# Recognition of a DUF3850 domain by a nanobody

A surface that mixes exposed rings, charged side chains and free backbone groups poses a problem of balance: a partner must cover the nonpolar patches while compensating the polar groups for the water they lose. This was the problem facing a 123-residue nanobody directed at a bacterial DUF3850 domain-containing protein. All structures and binding outcomes described here were computed, not measured.

Target sequence: MNHELKIWPQYFARVKDGTKTFEIRNNDRGFQMGDTVLLKEYVPTQVGEPGHYTGEYLARKVGYVYRAEGNSVVFSLMPLDWRVNE

Starting nanobody: QVKLEESGGGSVQAGGSLRLSCAASGHSISDQIMGWFRQVPGKEREGVARILSYPRYIWYADSVRDRFTISQDNAKNTVYLQMNSLKLEDTAIYYCTLERPKFGDQDDWTYVWGQGTQVTVSS

Structure prediction before any mutation:
Amino acid sequence: MNHELKIWPQYFARVKDGTKTFEIRNNDRGFQMGDTVLLKEYVPTQVGEPGHYTGEYLARKVGYVYRAEGNSVVFSLMPLDWRVNE
Amino acid sequence: QVKLEESGGGSVQAGGSLRLSCAASGHSISDQIMGWFRQVPGKEREGVARILSYPRYIWYADSVRDRFTISQDNAKNTVYLQMNSLKLEDTAIYYCTLERPKFGDQDDWTYVWGQGTQVTVSS
Repeated sequence: MNHELKIWPQYFARVKDGTKTFEIRNNDRGFQMGDTVLLKEYVPTQVGEPGHYTGEYLARKVGYVYRAEGNSVVFSLMPLDWRVNE
Repeated sequence: QVKLEESGGGSVQAGGSLRLSCAASGHSISDQIMGWFRQVPGKEREGVARILSYPRYIWYADSVRDRFTISQDNAKNTVYLQMNSLKLEDTAIYYCTLERPKFGDQDDWTYVWGQGTQVTVSS
């Protein structure tokens, strides 16, 4: 399955430089191992400034999925060429 | 627990200047979106300025662009709002803010708010 996710600039920078290798999300989208995520850099909405995409993005595979309390999930970010069961 | 504390408010004549400070405690602000809002009693809060140090991003409301400057001193964990050429319509309670994802989810966020500081501009 393919997911498009907004990611704030400070977190996008850390995924890009390889220091942030995971995401935390509400599991309202049913993230599964092997799914593709498109992380789209997004300045969040606030009163008086509508949110907007910067035009930068990164694509990753969902790796290990950990189901946390509060319907949250944590999943690892794998390269696009990563293959489940290999 | 992030805590925000504003200072520097007061009374000033139109055309004057004030500098607001917002000291943060509990967490570093170096990788947080910080900002200022203001509220006139009986009206909704409005965004004034927003800053992210890295990657660098700064935004101003049109009503204050070219008159107000937001800045951040990461060593002091403090955000500033330099307000120049103040007008009567700048009279409001000014709030320092930090934006934070709820439970790590960037599609669902909340503000941390300071207690506010009064700015009064008189003619």

Residues are numbered sequentially along each chain, not by an antibody scheme. In the starting model, the binder's CDR1 and CDR2 loops met the target's P9–A13 helical stretch and V43–E49 loop, while CDR3 reached from target W8 toward R25. Each mutant was made from, and compared with, the baseline, meaning the best design up to that point.

## 1. Positions 57 and 111

With Y to I at position 57 and Y to Q at position 111, the binder was predicted to hold the target more loosely. Binder Y57 had lain against target V43 and H52 and hydrogen-bonded to E49, while binder Y111 had rested on target Q46. Lost aromatic packing may have mattered, but the mutant could not be placed reliably.

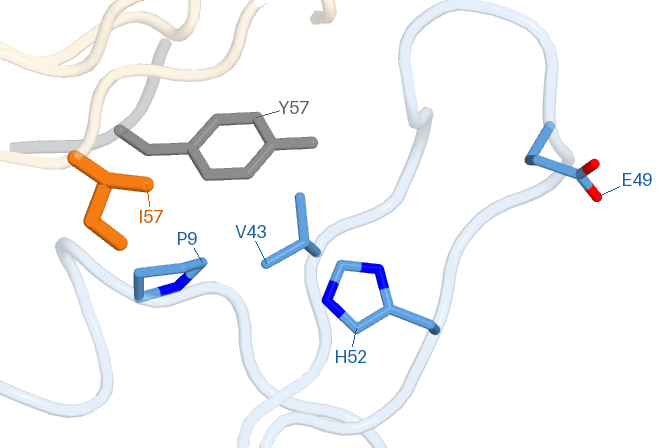
Y to I at position 57 near target P9, V43, E49 and H52, with the old side chain gray, the new one orange and target residues blue. Throughout, dashed lines are the polar contacts of just the one model drawn; the text follows the consensus of the predictions, so the two can differ.

## 2. Positions 59, 106 and 107

The form carrying W to Y at position 59, Q to V at position 106 and D to Y at position 107 performed worse than the baseline in the prediction. Binder W59 had covered target G48 and E49, binder Q106 had hydrogen-bonded to target W8 and E23, and binder D107 had formed salt bridges with target R25 and R29. No dependable structure emerged, although valine could not have reproduced the amide's hydrogen bonds, nor tyrosine the charge pairing.

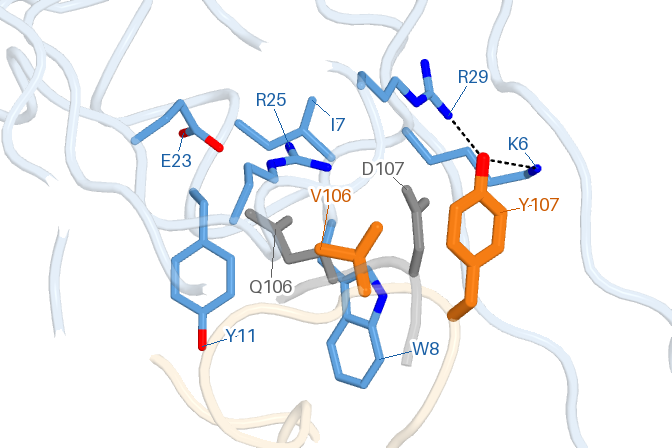
Q to V at position 106 and D to Y at position 107, with target W8, E23, R25 and R29.

## 3. Positions 103, 104 and 107

Set against the baseline, the mutant with F to L at position 103, G to D at position 104 and D to H at position 107 was the weaker predicted binder. Binder F103 and G104 had only grazed target I24. Losing the charge that faced target R25 and R29 was a plausible cause, but the new geometry was uncertain.

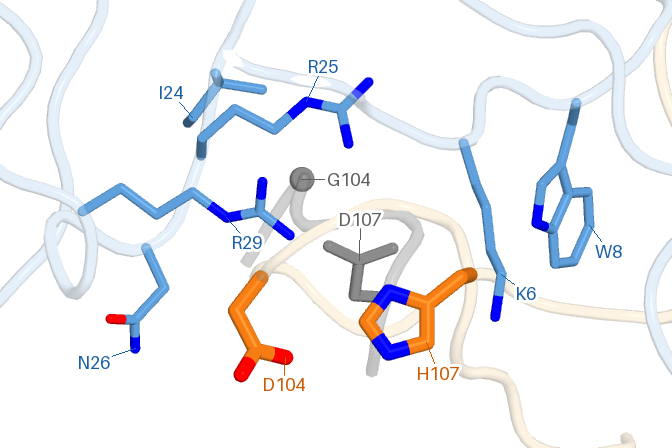
D to H at position 107 and G to D at position 104, with target I24, R25 and R29.

## 4. Positions 103 and 107

For F to Y at position 103 with D to T at position 107, the computed verdict was destabilizing for binding. The first replacement merely added a hydroxyl to a peripheral ring, so suspicion again fell on the lost salt bridges. Neither replacement was tested alone, and the mutant's contacts were unresolved.

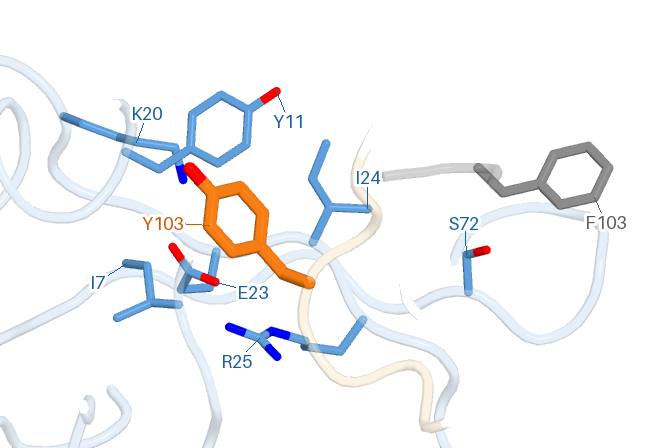
F to Y at position 103, laid onto the baseline pose near target E23, I24 and R25.

## 5. Positions 32, 104 and 105

Given Q to E at position 32, G to A at position 104 and D to Y at position 105, binding was expected to diminish. Binder Q32 and G104 had been marginal, whereas binder D105 had lain against target R25 and N26. A bulky ring may have fitted poorly there, though no trustworthy pose confirmed this.

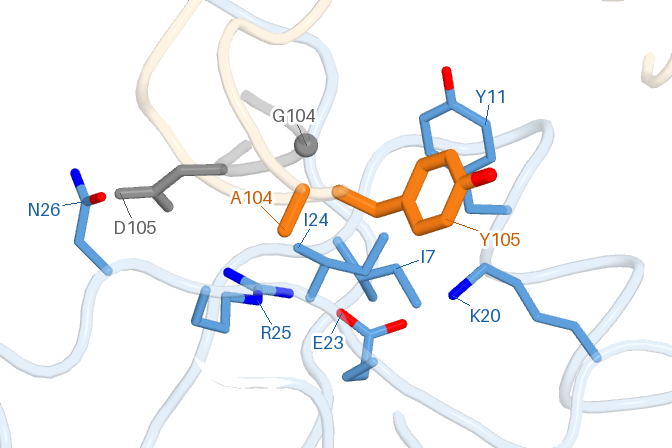
D to Y at position 105 and G to A at position 104, laid onto the baseline pose beside target I24, R25 and N26.

## 6. Positions 31 and 106

With D to R at position 31 and Q to I at position 106, predicted binding was far looser. The backbone of binder D31 had hydrogen-bonded to target Q10, and binder Q106 had nestled among target I7, W8 and Y11. Isoleucine offered no side-chain hydrogen bond to the target W8 backbone, but the complex was poorly defined and the blame could not be divided.

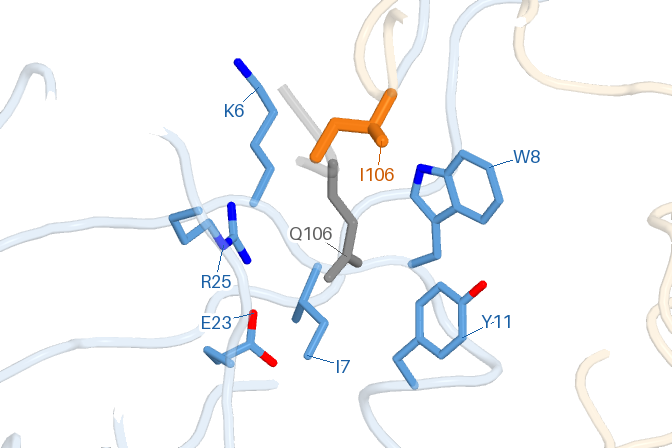
Q to I at position 106, with target I7, W8, Y11 and E23.

## 7. Positions 50 and 54

The form with R to L at position 50 and Y to G at position 54 fared far worse than the baseline in the model. Binder R50 had gripped the target loop through the P44 backbone, Q46 and a salt bridge to E49, while binder Y54 had brushed target Q10 and A13. Lost polar contacts or a more flexible CDR2 might explain why no convincing pose was found.

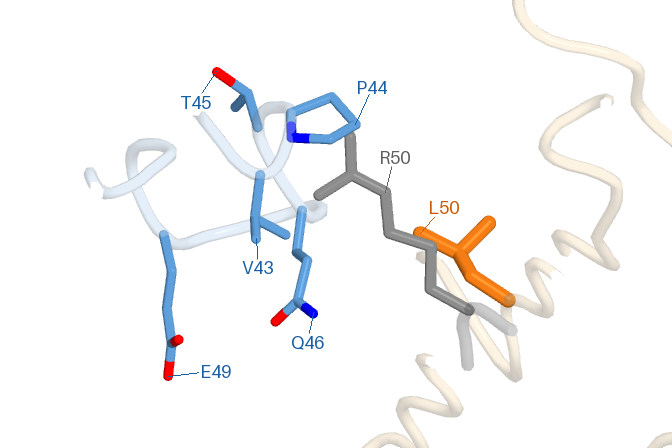
R to L at position 50, with target P44, Q46 and E49.

## 8. Positions 33, 57 and 107

Relative to the baseline, I to L at position 33, Y to H at position 57 and D to Y at position 107 gave weaker predicted binding. The original side chains had engaged target P44, the E49 region and the R25/R29 pair, respectively. With all these disturbed and no reliable structure, the cause stayed open. The starting design remained the baseline.

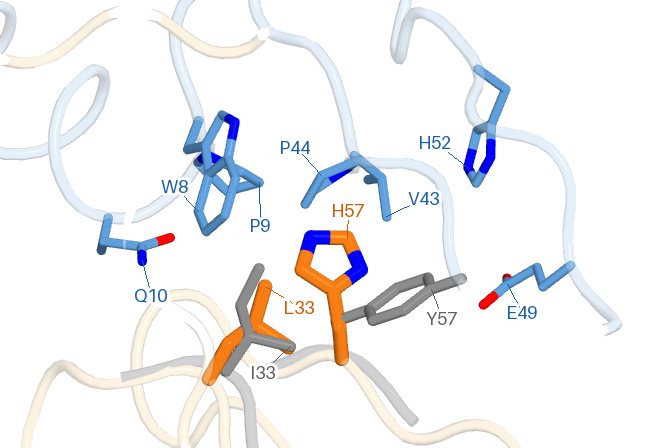
Y to H at position 57 and I to L at position 33, with target V43, P44, E49 and H52.

## 9. Positions 99 and 104

For E to Q at position 99 with G to F at position 104, the computed verdict was strongly stabilizing for binding. Binder Q99 stayed against target W8 and added a hydrogen bond to the target T45 backbone, plausibly because an amide can donate where a carboxylate cannot. Binder F104 laid a ring on target I24 and R25, where glycine had offered almost nothing.

Nearby, the backbone of binder F103 bonded to target N26, binder D107 exchanged target R25 for K6, and binder Q106 lost its bond to target E23. Either replacement could have driven the gain, and both entered the new baseline.

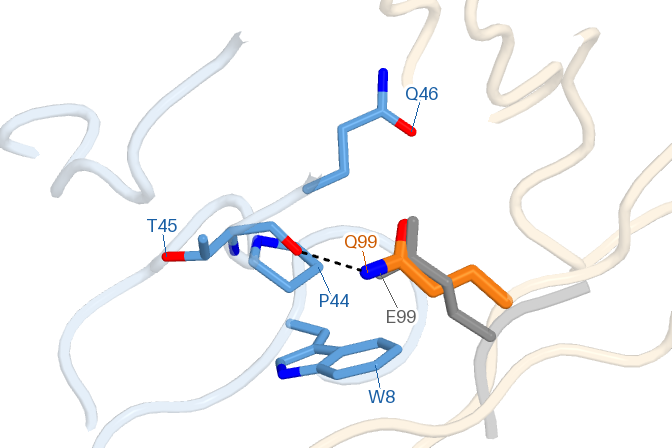
E to Q at position 99, with target W8, P44, T45 and Q46.

## 10. Position 108

Given D to F at position 108, expected binding was essentially unaltered. Both side chains only skimmed target W8, so the ring apparently found little to cover. Contacts shifted modestly elsewhere, and the replacement was not kept.

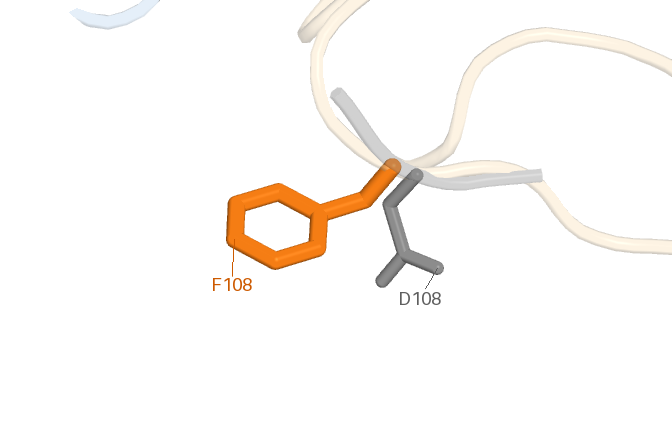
D to F at position 108, with no target residue close enough to be drawn.

## 11. Position 50

With R to N at position 50, the binder was predicted to hold the target more tightly. Asparagine gave up the bonds to target P44 and E49, stayed against Q46 and hydrogen-bonded to the V47 backbone. Binder W59 gained packing against target V43 and Q46, while binder Y57 moved from target V43 and E49 to P9. The shorter side chain may have let the tryptophan settle against the loop, outweighing the salt bridge. This mutant became the baseline.

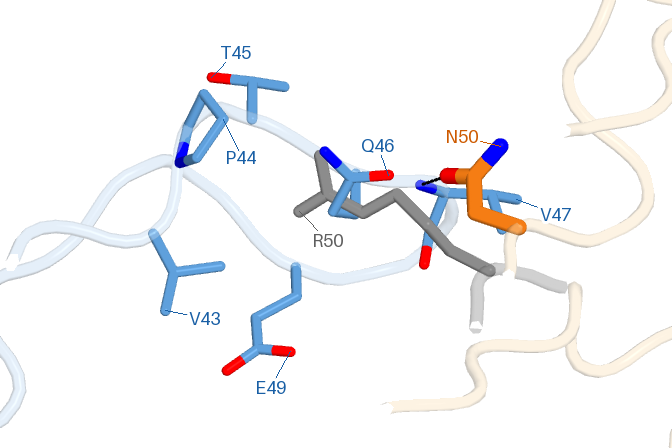
R to N at position 50, with target P44, Q46, V47 and E49.

## 12. Positions 31 and 105

The form with D to L at position 31 and D to S at position 105 performed far worse than the baseline in the prediction. Binder D31 had bonded to target Q10 through its backbone, and binder D105 by now scarcely reached target N26. These sparse contacts did not explain so large a loss, and the mutant's placement was uncertain.

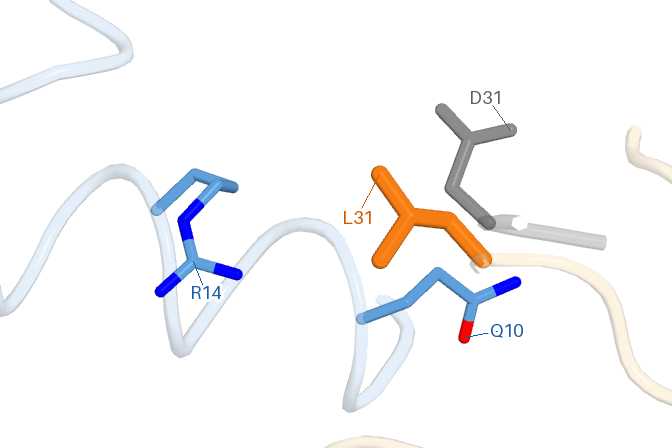
D to L at position 31, with target Q10 and R14.

## 13. Position 52

Compared with the baseline, L to A at position 52 made a far weaker predicted binder. This CDR2 leucine had rested on target Q10. No credible complex was obtained, but a methyl group was probably too small to fill the space against the helix or to support the surrounding loop.

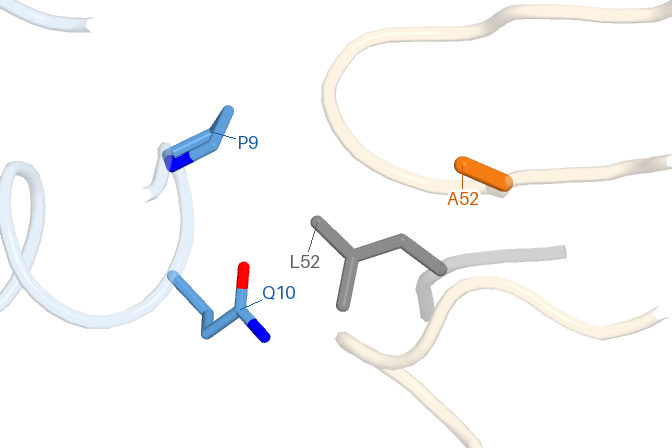
L to A at position 52, with target P9 and Q10.

## 14. Position 31

For D to R at position 31 alone, the computed verdict was strongly destabilizing for binding. Arginine could in principle have kept the backbone hydrogen bond to target Q10, and no settled pose showed what changed. Aspartate may have shaped CDR1 or complemented the charge of nearby target R14. Either inference would also fit the leucine-containing mutant.

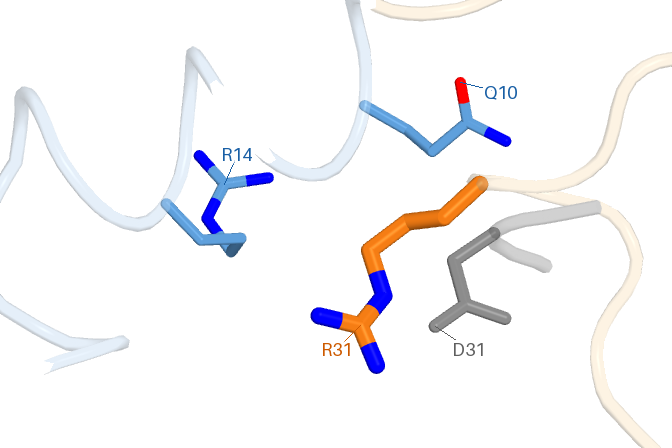
D to R at position 31, with target Q10 and R14.

## 15. Positions 57, 103 and 109

Given Y to L at position 57, F to G at position 103 and W to Y at position 109, binding was expected to improve. Binder L57 still covered target P9, and binder Y109 still covered target W8 and T45. Binder G103 made no lasting contact, but binder D105 took over at target N26, bonding to its backbone and side chain. Binder D107 lost its salt bridge to target K6. Glycine may have let CDR3 rearrange, although its effect was not isolated. All three replacements were carried forward.

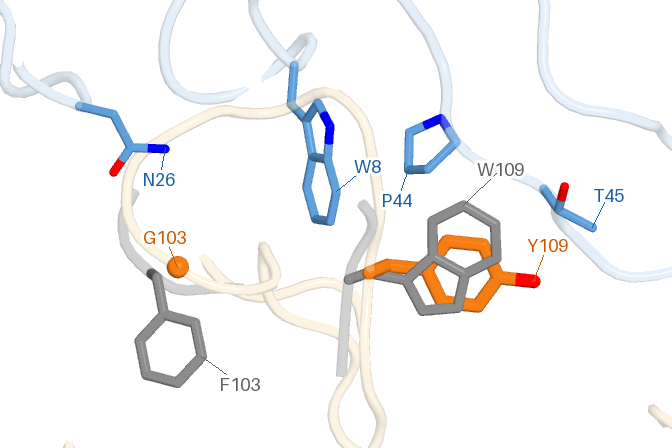
W to Y at position 109 and F to G at position 103, with target W8, N26, P44 and T45.

## 16. Positions 54, 105 and 111

With Y to G at position 54, D to I at position 105 and Y to A at position 111, modelled binding was far looser. In the baseline, binder Y54 lay on target A13 and R14, while binder Y111 hardly met target T45. Isoleucine at 105 removed a like charge near target D28 but could not supply aspartate's hydrogen bonds to target N26. That loss and the missing helix packing were plausible causes, unconfirmed by any reliable structure. The baseline stood.

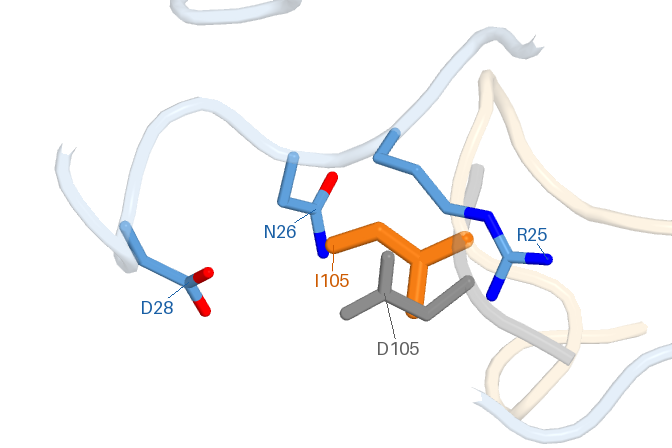
D to I at position 105, laid onto the baseline pose beside target R25, N26 and D28.

## The resulting interface

Mutant 15 was the best design, with a confidently modelled interface and far better predicted binding than the start. Its new residues were N50, L57, Q99, G103, F104 and Y109.

Final nanobody: QVKLEESGGGSVQAGGSLRLSCAASGHSISDQIMGWFRQVPGKEREGVANILSYPRLIWYADSVRDRFTISQDNAKNTVYLQMNSLKLEDTAIYYCTLQRPKGFDQDDYTYVWGQGTQVTVSS

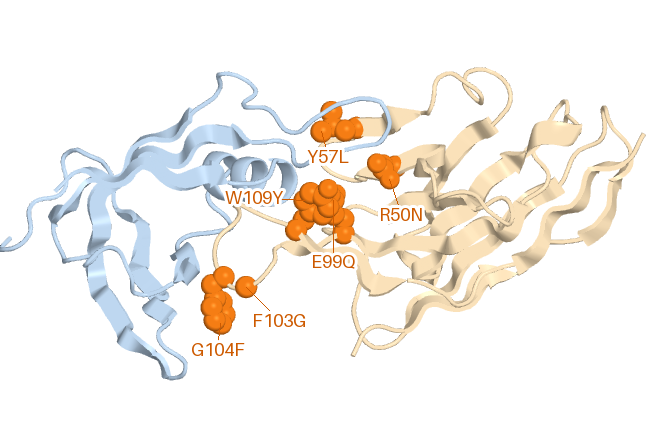
The whole final complex, with the target pale blue, the binder pale orange and side chains that differ from the start as orange spheres.

The predictions favored a binder that surrounded target W8, using I33, Q99, P101, Q106 and an aromatic residue at 109, with the glutamine amides bonding to the target backbone. Against the target helix they favored aspartate at 31 and substantial packing from L52, Y54, P55 and L57. At the target's V43–V47 stretch, a short neutral amide at 50 beside W59 was preferred to arginine. Along target I24–N26, the favored combination was a ring at 104 and a hydrogen-bonding aspartate at 105.

The clearest things to avoid were arginine at 31 and alanine at 52, each damaging alone in the predictions. Glycine at 54, aliphatic residues at 106 and any loss of aspartate at 105 or 107 were disfavored only alongside other replacements, and D107 was no longer among the final contacts. Overall, the predictions favored close packing and hydrogen bonds to the target backbone over preserving salt bridges.